# Changes to a nanobody against a Campylobacter concisus ATP-binding cassette protein

The target was an ATP-binding cassette domain-containing protein from Campylobacter concisus.

Target sequence: MVRSSLRELISYPNKNEQNDSEIYKILARVGLNKFKNLDEILDYPKIMSEGEAQRLNFARVYLAKPKFLFLDEATSALDNTSAAKILKNLKSDFKELGVMMITHQRELFELFDEVIDIKSE

Starting nanobody, numbered sequentially along the chain: QVQLVESGGGLVQAGGSLRLSCAASGFTLSSYAMAWFRRAPGKEREFVAAIRSRTGRTYYTDSVKGRFTISRDHAKNTVSLQMNSLRPEDTAVYYCARPILPSGSNNFDAFDYWGQGTRVTVSA

Co-folded model of the target and the binder:
Amino acid sequence: MVRSSLRELISYPNKNEQNDSEIYKILARVGLNKFKNLDEILDYPKIMSEGEAQRLNFARVYLAKPKFLFLDEATSALDNTSAAKILKNLKSDFKELGVMMITHQRELFELFDEVIDIKSE
Amino acid sequence: QVQLVESGGGLVQAGGSLRLSCAASGFTLSSYAMAWFRRAPGKEREFVAAIRSRTGRTYYTDSVKGRFTISRDHAKNTVSLQMNSLRPEDTAVYYCARPILPSGSNNFDAFDYWGQGTRVTVSA
Repeated sequence: MVRSSLRELISYPNKNEQNDSEIYKILARVGLNKFKNLDEILDYPKIMSEGEAQRLNFARVYLAKPKFLFLDEATSALDNTSAAKILKNLKSDFKELGVMMITHQRELFELFDEVIDIKSE
Repeated sequence: QVQLVESGGGLVQAGGSLRLSCAASGFTLSSYAMAWFRRAPGKEREFVAAIRSRTGRTYYTDSVKGRFTISRDHAKNTVSLQMNSLRPEDTAVYYCARPILPSGSNNFDAFDYWGQGTRVTVSA
């Protein structure tokens, strides 16, 4: 089902237990604050740009609070400034979160503890 | 209901080989990226290897590249880690992990399901 509320979309597969104020803070934190109605039913995959869809994935991190992220070109539709801001915010907001990122955006490398030149085969 | 059970650990001499296995239940392995992590005594958990759901591409940390091979068996719903040319530095508890969501088009995997781990000890 591609039609849903934004509340459902960012919470899936878990139930959302955050109040609306917290959800709006998360949306602002990842640059999705243009969406003002959490309960409006839309075909969000169809109306969101690729960059907005990438930001939505990061919004899900704030709700799900996973222990490790594996990101394979997960900010490719974002400019370097926006991608860096999201990653910096994640590092600041989640001290115990491990992140491994594969990216062609070389400007992001300085945000990581280690940079490894890898060939995936 | 998601369960990951690692096995195949043990004591092995340096230069030896072990094959770790991760039995998955409560989900279809083929829909998810899967990864192996390890935690050496007194150290933080570190990434070892991953295999992507959609492409089957594999990724390895530098210290194990060329020595370790991650693979999966869809019929048995298992992920394996073949570890060759083992070194004392590979001594750790090894964990199998799964992301919260199935792999989507955006290549974003947030790992939060973990097994209890299997201990590997490599003696000099």

All structures and binding outcomes here were estimated by computation, and none was measured.

## Design 1: F108H and D112L

With F108H and D112L in place, the starting nanobody was predicted to remain the better binder, so it stayed the template. Its CDR3 residue F108 had nestled among target N57, F58, V61, L69 and L71, while D112 lay against target P66. The variant could not be placed reliably on the target. A more polar histidine plausibly suited that largely hydrophobic pocket poorly, but neither change was tested alone.

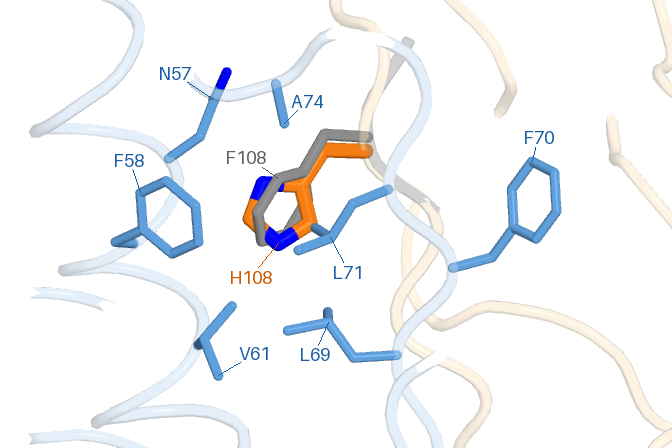
F108H beside target N57, F58, V61, L69 and L71, with the old side chain gray, the new one orange and target residues blue. Here and below, any dashes link polar atoms that lie close in one sampled model; the text goes by what most predictions agree on, which may be fewer bonds.

## Design 2: I100L

Predicted binding under I100L was preserved, and the template stayed as it was. Isoleucine and leucine at this CDR3 position both rested against target P13, suggesting that this small hydrophobic contact tolerated a shift in branching.

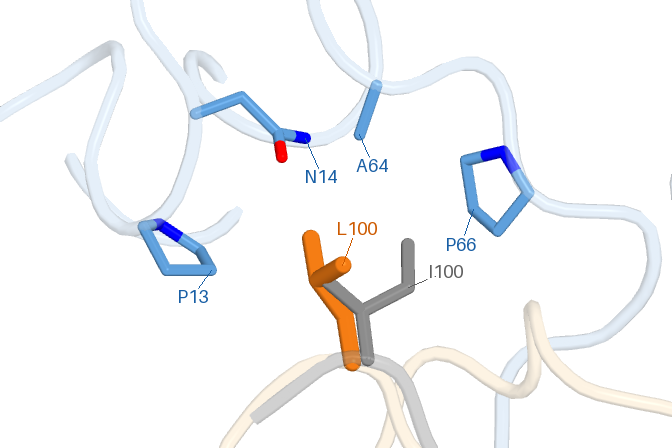
I100L with target P13, N14, A64 and P66.

## Design 3: L101Q and N107K

In the L101Q and N107K variant, modelled binding was about as strong as in the template, and neither CDR3 change was kept. Binder L101 had packed against target Y12 and P13, whereas glutamine hydrogen-bonded to the Y12 backbone. Binder K107 retained the packing and backbone pairing with target D72 but lost the asparagine's additional hydrogen bond. Despite its charge, the lysine formed no salt bridge there.

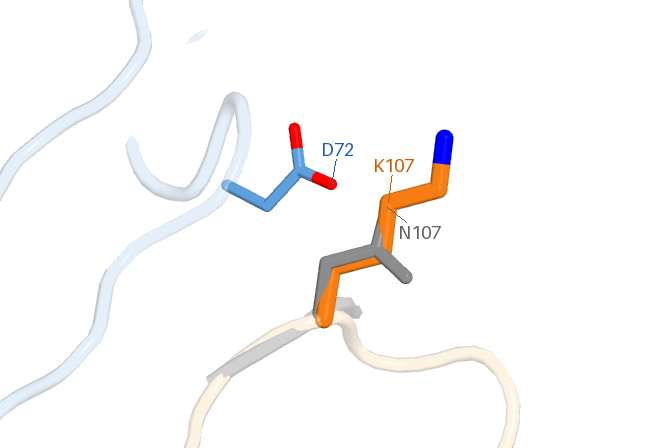
N107K next to target D72.

## Design 4: R52H and Y59L

Here's the takeaway for R52H and Y59L: predicted binding deteriorated, and both CDR2 changes were dropped. Binder R52 had formed a salt bridge with target D72, while the shorter histidine found no lasting contact. Binder L59 still touched target F70 but no longer reached I102 as tyrosine had. Either loss could have mattered, and a new contact between binder L101 and target R60 apparently did not compensate.

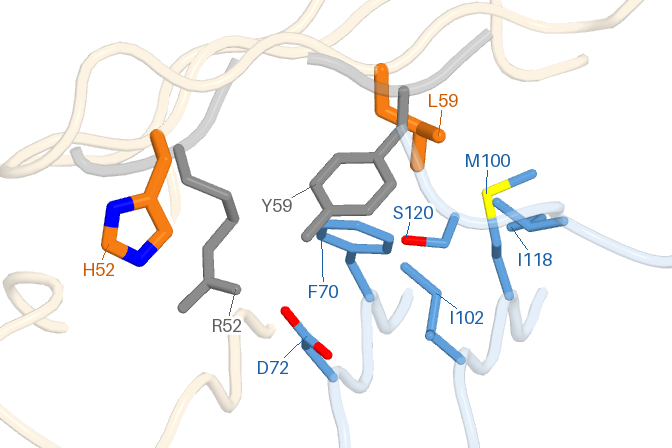
Y59L and R52H with target F70, D72, M100 and I102.

## Design 5: D109W

Once D109W went in, the template was outperformed in predicted binding, and this design replaced it. The CDR3 aspartate had offered only a backbone hydrogen bond to F70, on a target strand. Tryptophan kept that bond and also packed against F70, so an aromatic ring probably suited this neighbour better than a charge did. Elsewhere, binder L101 traded target P13 for R60, and framework W114 picked up target F68.

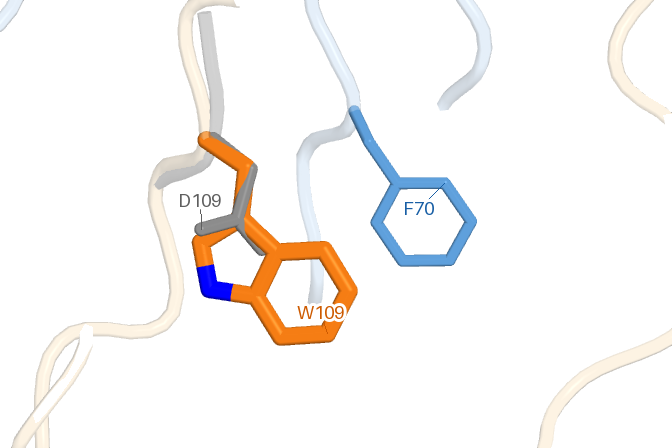
D109W beside target F70.

## Design 6: S31T

Computed binding under S31T was essentially unchanged, so the D109W template stood. Neither serine nor threonine at this CDR1 position made a persistent contact with the target, which likely left the extra methyl group with nothing to contribute.

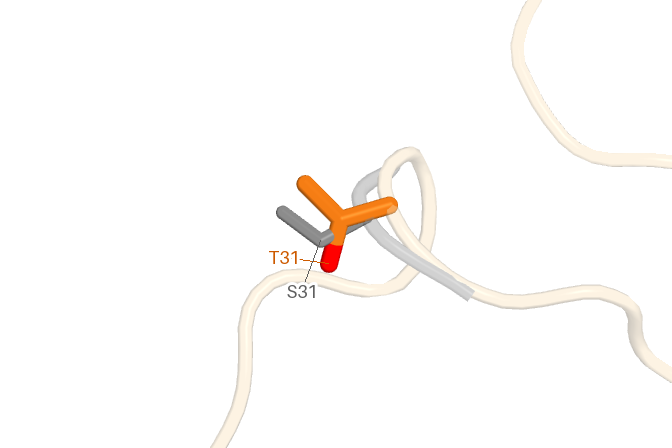
S31T, with no target residue near enough to be drawn.

## Design 7: Y59K and I100W

In the Y59K and I100W variant, binding was predicted to be far weaker than in the template, and the pair was discarded. Binder I100 had touched target P13 and A64, and tryptophan added R60 and V61. Binder K59 kept target F70 but lost I102. The tryptophan may have crowded the target helix, or the lysine may have brought charge too near a hydrophobic patch; the contacts did not settle which.

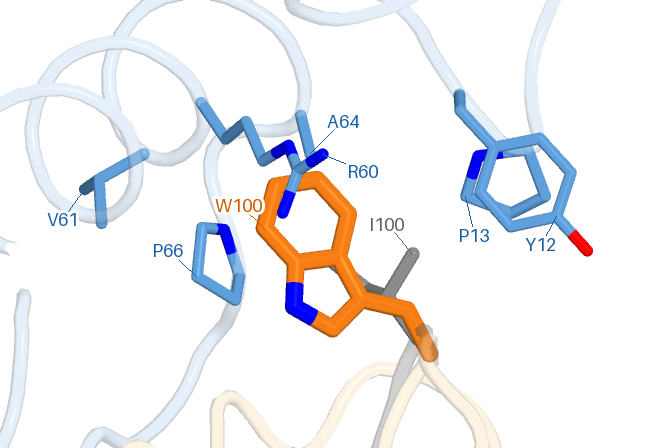
I100W among target Y12, P13, R60, V61, A64 and P66.

## Design 8: N107I and D112V

The takeaway for N107I and D112V was that predicted binding improved greatly, and both joined D109W in the template. Binder I107 kept the backbone pairing and packing with target D72 and added F70. Binder V112 touched target A64 as well as P66, the aspartate's partner.

Both changes put hydrophobic CDR3 side chains against nonpolar surface, a likely source of the gain, though their shares could not be separated. Meanwhile, binder F108 exchanged target L69 for A74, and binder R52 lost its salt bridge to target D72.

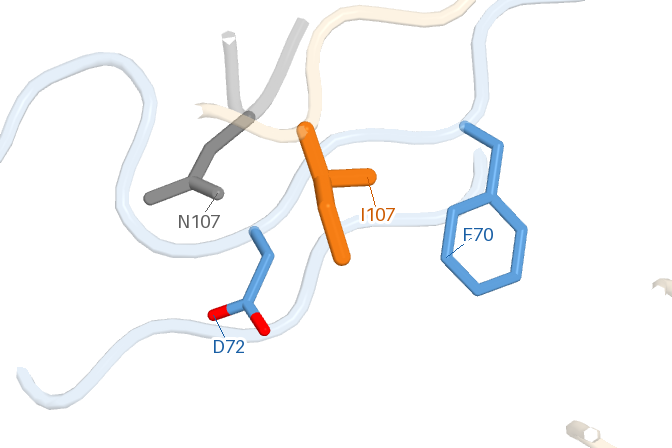
N107I with target F70 and D72.

## Design 9: F108V

With F108V in place, the template was expected to be the better binder, and it was retained. Binder F108 had reached target N57, F58, V61, L71 and A74, but valine reached only N57 and L71, probably leaving the pocket underfilled. Binder I107 also lost target F70, although the salt bridge from binder R52 to target D72 returned.

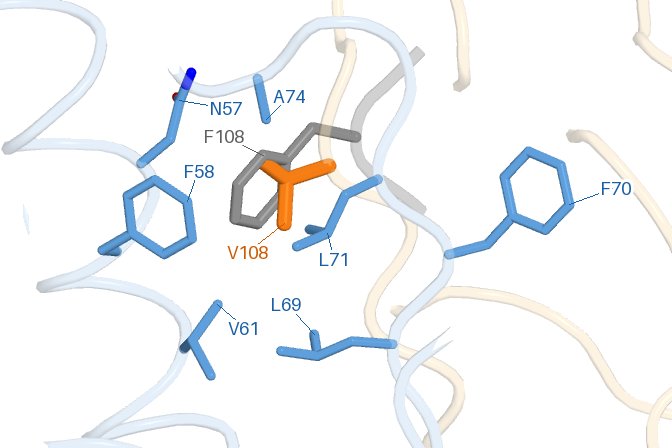
F108V among target N57, F58, V61, L71 and A74.

## Design 10: I107V and F111L

Predicted binding under I107V and F111L was severely impaired, and neither was carried forward. In the template's CDR3, I107 had packed against target F70 and D72, while F111 lay on target F68 and paired with the backbone of K67 and F68. No dependable arrangement of the complex emerged for the variant. Shrinking both side chains may have undermined the loop's fit, but there were no new contacts to check that against.

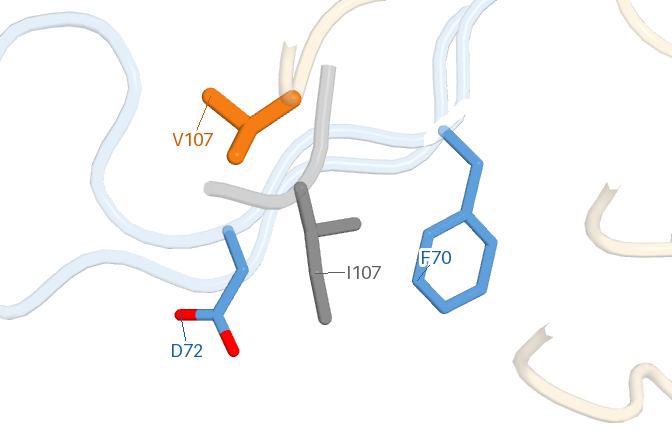
I107V near target F70 and D72, with the variant laid onto the earlier design's pose.

## Design 11: F108S

In the F108S variant, modelled binding was much weaker than in the template, so phenylalanine stayed. Serine only grazed target N57, L69, F70, L71 and A74, and missed F58 and V61 entirely. Neighbouring binder I107 lost its packing and its backbone bond to target D72, suggesting that the ring had also steadied the loop. Binder R52 regained target D72 and binder R57 reached target S120, without rescuing the design.

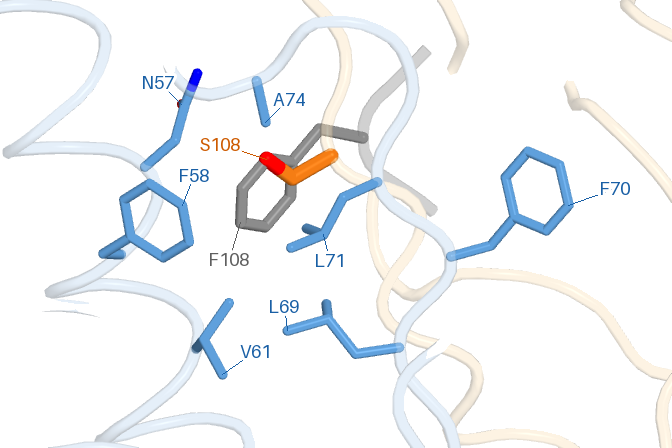
F108S with target N57, F58, V61, L69, F70, L71 and A74.

## Design 12: F111W

Here's the takeaway for F111W: computed binding deteriorated sharply, and the change was dropped. Like phenylalanine, binder W111 packed against target F68 and made backbone hydrogen bonds with K67 and F68. A like-charge approach between framework E44 and target D113 even disappeared. The contacts therefore did not explain the result, though the larger ring may have strained the loop's packing.

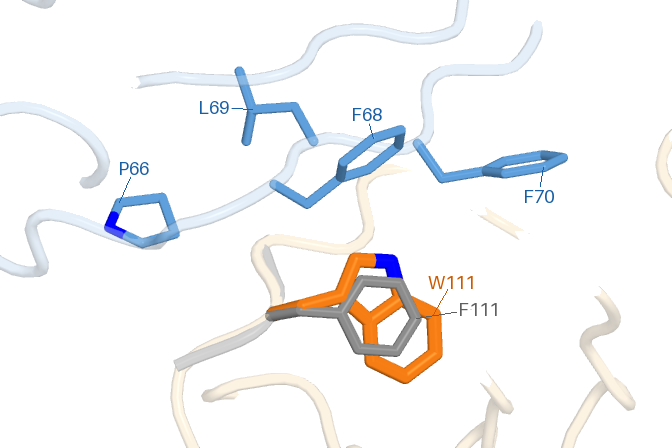
F111W beside target P66, F68, L69 and F70.

## Design 13: F108D

When F108D went in, the template remained by far the better predicted binder and was kept. Aspartate held none of the ring's pocket contacts, consistent with the cost of burying a charge among hydrophobic residues. Binder I107 gained target N57 but lost F70 and its backbone bond to D72. Again, the salt bridge from binder R52 to target D72 reappeared in a poorer design.

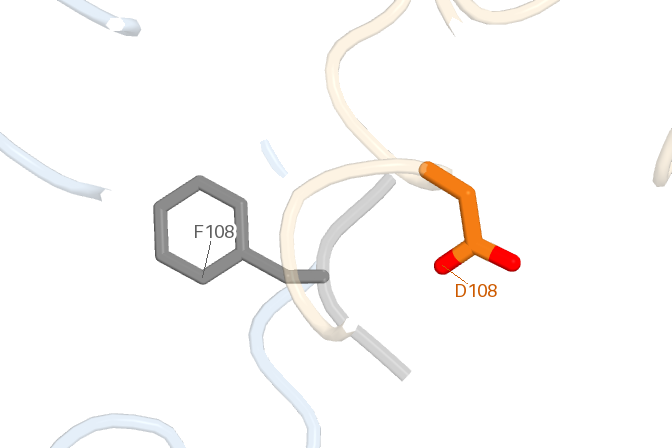
F108D, with the old binder laid onto the new pose and no target residue near enough to be drawn.

## Design 14: Y59F

Expected binding under Y59F was preserved, and the template kept its tyrosine. Both CDR2 rings leaned on target F70, so the hydroxyl group appeared to add little.

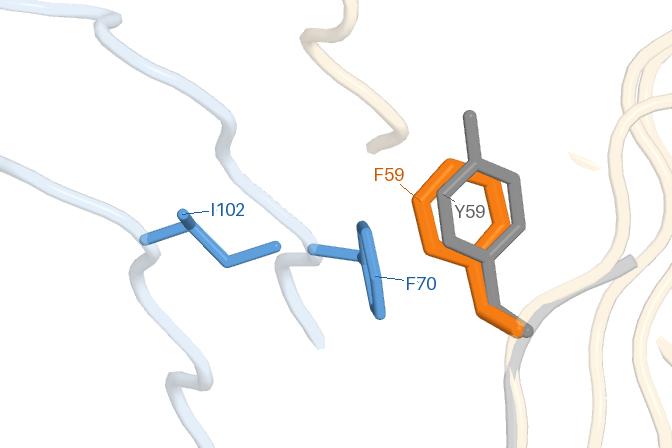
Y59F with target F70 and I102.

## Design 15: W109V

In the W109V variant, predicted binding was far weaker than in the template, which stayed unchanged. Binder W109 had supplied both packing and a backbone hydrogen bond at target F70, whereas the valine variant gave no trustworthy binding geometry. Since aspartate had also done less well than tryptophan, a broad ring seemed to matter more here than hydrophobicity alone.

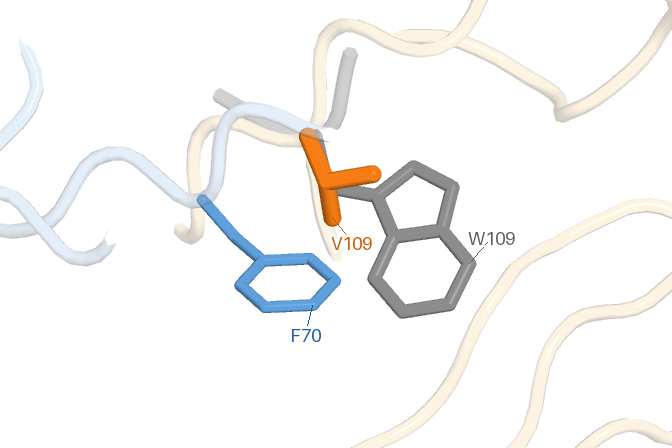
W109V next to target F70.

## Design 16: L101Y and F108N

The takeaway for L101Y and F108N was a steep fall in predicted binding, and neither was kept. Binder Y101 replaced leucine's packing on target Y12 with a hydrogen bond to its backbone, and also touched P13 and R60. Binder N108 retained only target L71, and binder I107 lost its hold on target F70 and D72.

Gains elsewhere, including a hydrogen bond from binder N106 to target N57, did not offset this. The other changes at position 108 made the lost ring the likelier cause, though L101Y was never tested alone.

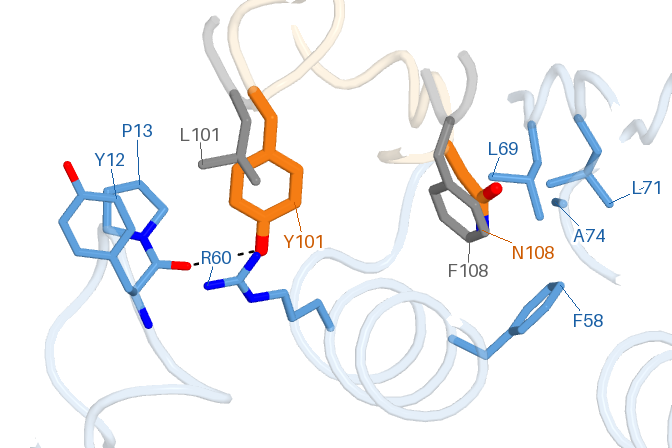
F108N and L101Y with target Y12, P13, F58, R60, L69, L71 and A74.

## The resulting nanobody and what this target wants

The best design overall was design 8, carrying N107I, D109W and D112V. It was predicted to bind far better than the starting nanobody, and its interface was modelled with confidence.

Final sequence: QVQLVESGGGLVQAGGSLRLSCAASGFTLSSYAMAWFRRAPGKEREFVAAIRSRTGRTYYTDSVKGRFTISRDHAKNTVSLQMNSLRPEDTAVYYCARPILPSGSNIFWAFVYWGQGTRVTVSA

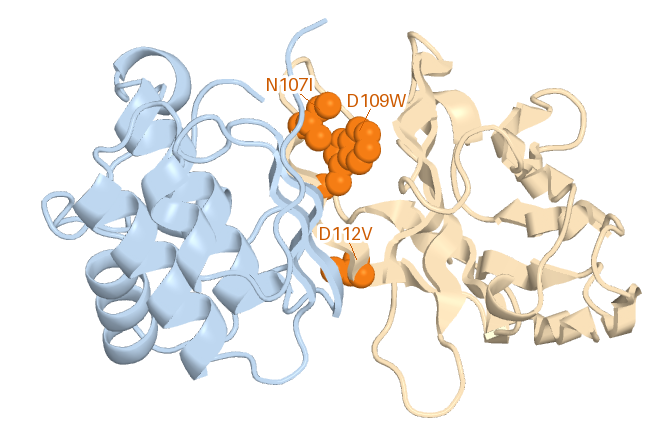
The whole final complex, with the target pale blue, the binder pale orange and the side chains at N107I, D109W and D112V as orange spheres.

The predictions favored a CDR3 whose backbone at positions 107, 109 and 111 paired with the target strand from K67 to D72, with hydrophobic side chains packed around it. Binder F108 appeared to be the anchor, filling the pocket between that strand and the helix bearing target N57, F58 and V61. Tryptophan was favored at binder 109, against target F70, and phenylalanine at 111, against target F68. Binder I107 and V112 were favored as a pair over the polar originals.

Around that core, framework F37, F47 and W114 also covered target F68, and binder 59 did equally well with tyrosine or phenylalanine. Binder positions 31, 100 and 101 tolerated threonine, leucine and glutamine, respectively.

The predictions argued against smaller, polar or charged residues at binder 108, valine at 109 and tryptophan at 111. Designs that removed the ring at 59 or 111 also fared worse, though each carried a second change. Above all, they favored a filled pocket and intact backbone pairing over keeping the salt bridge from binder R52 to target D72.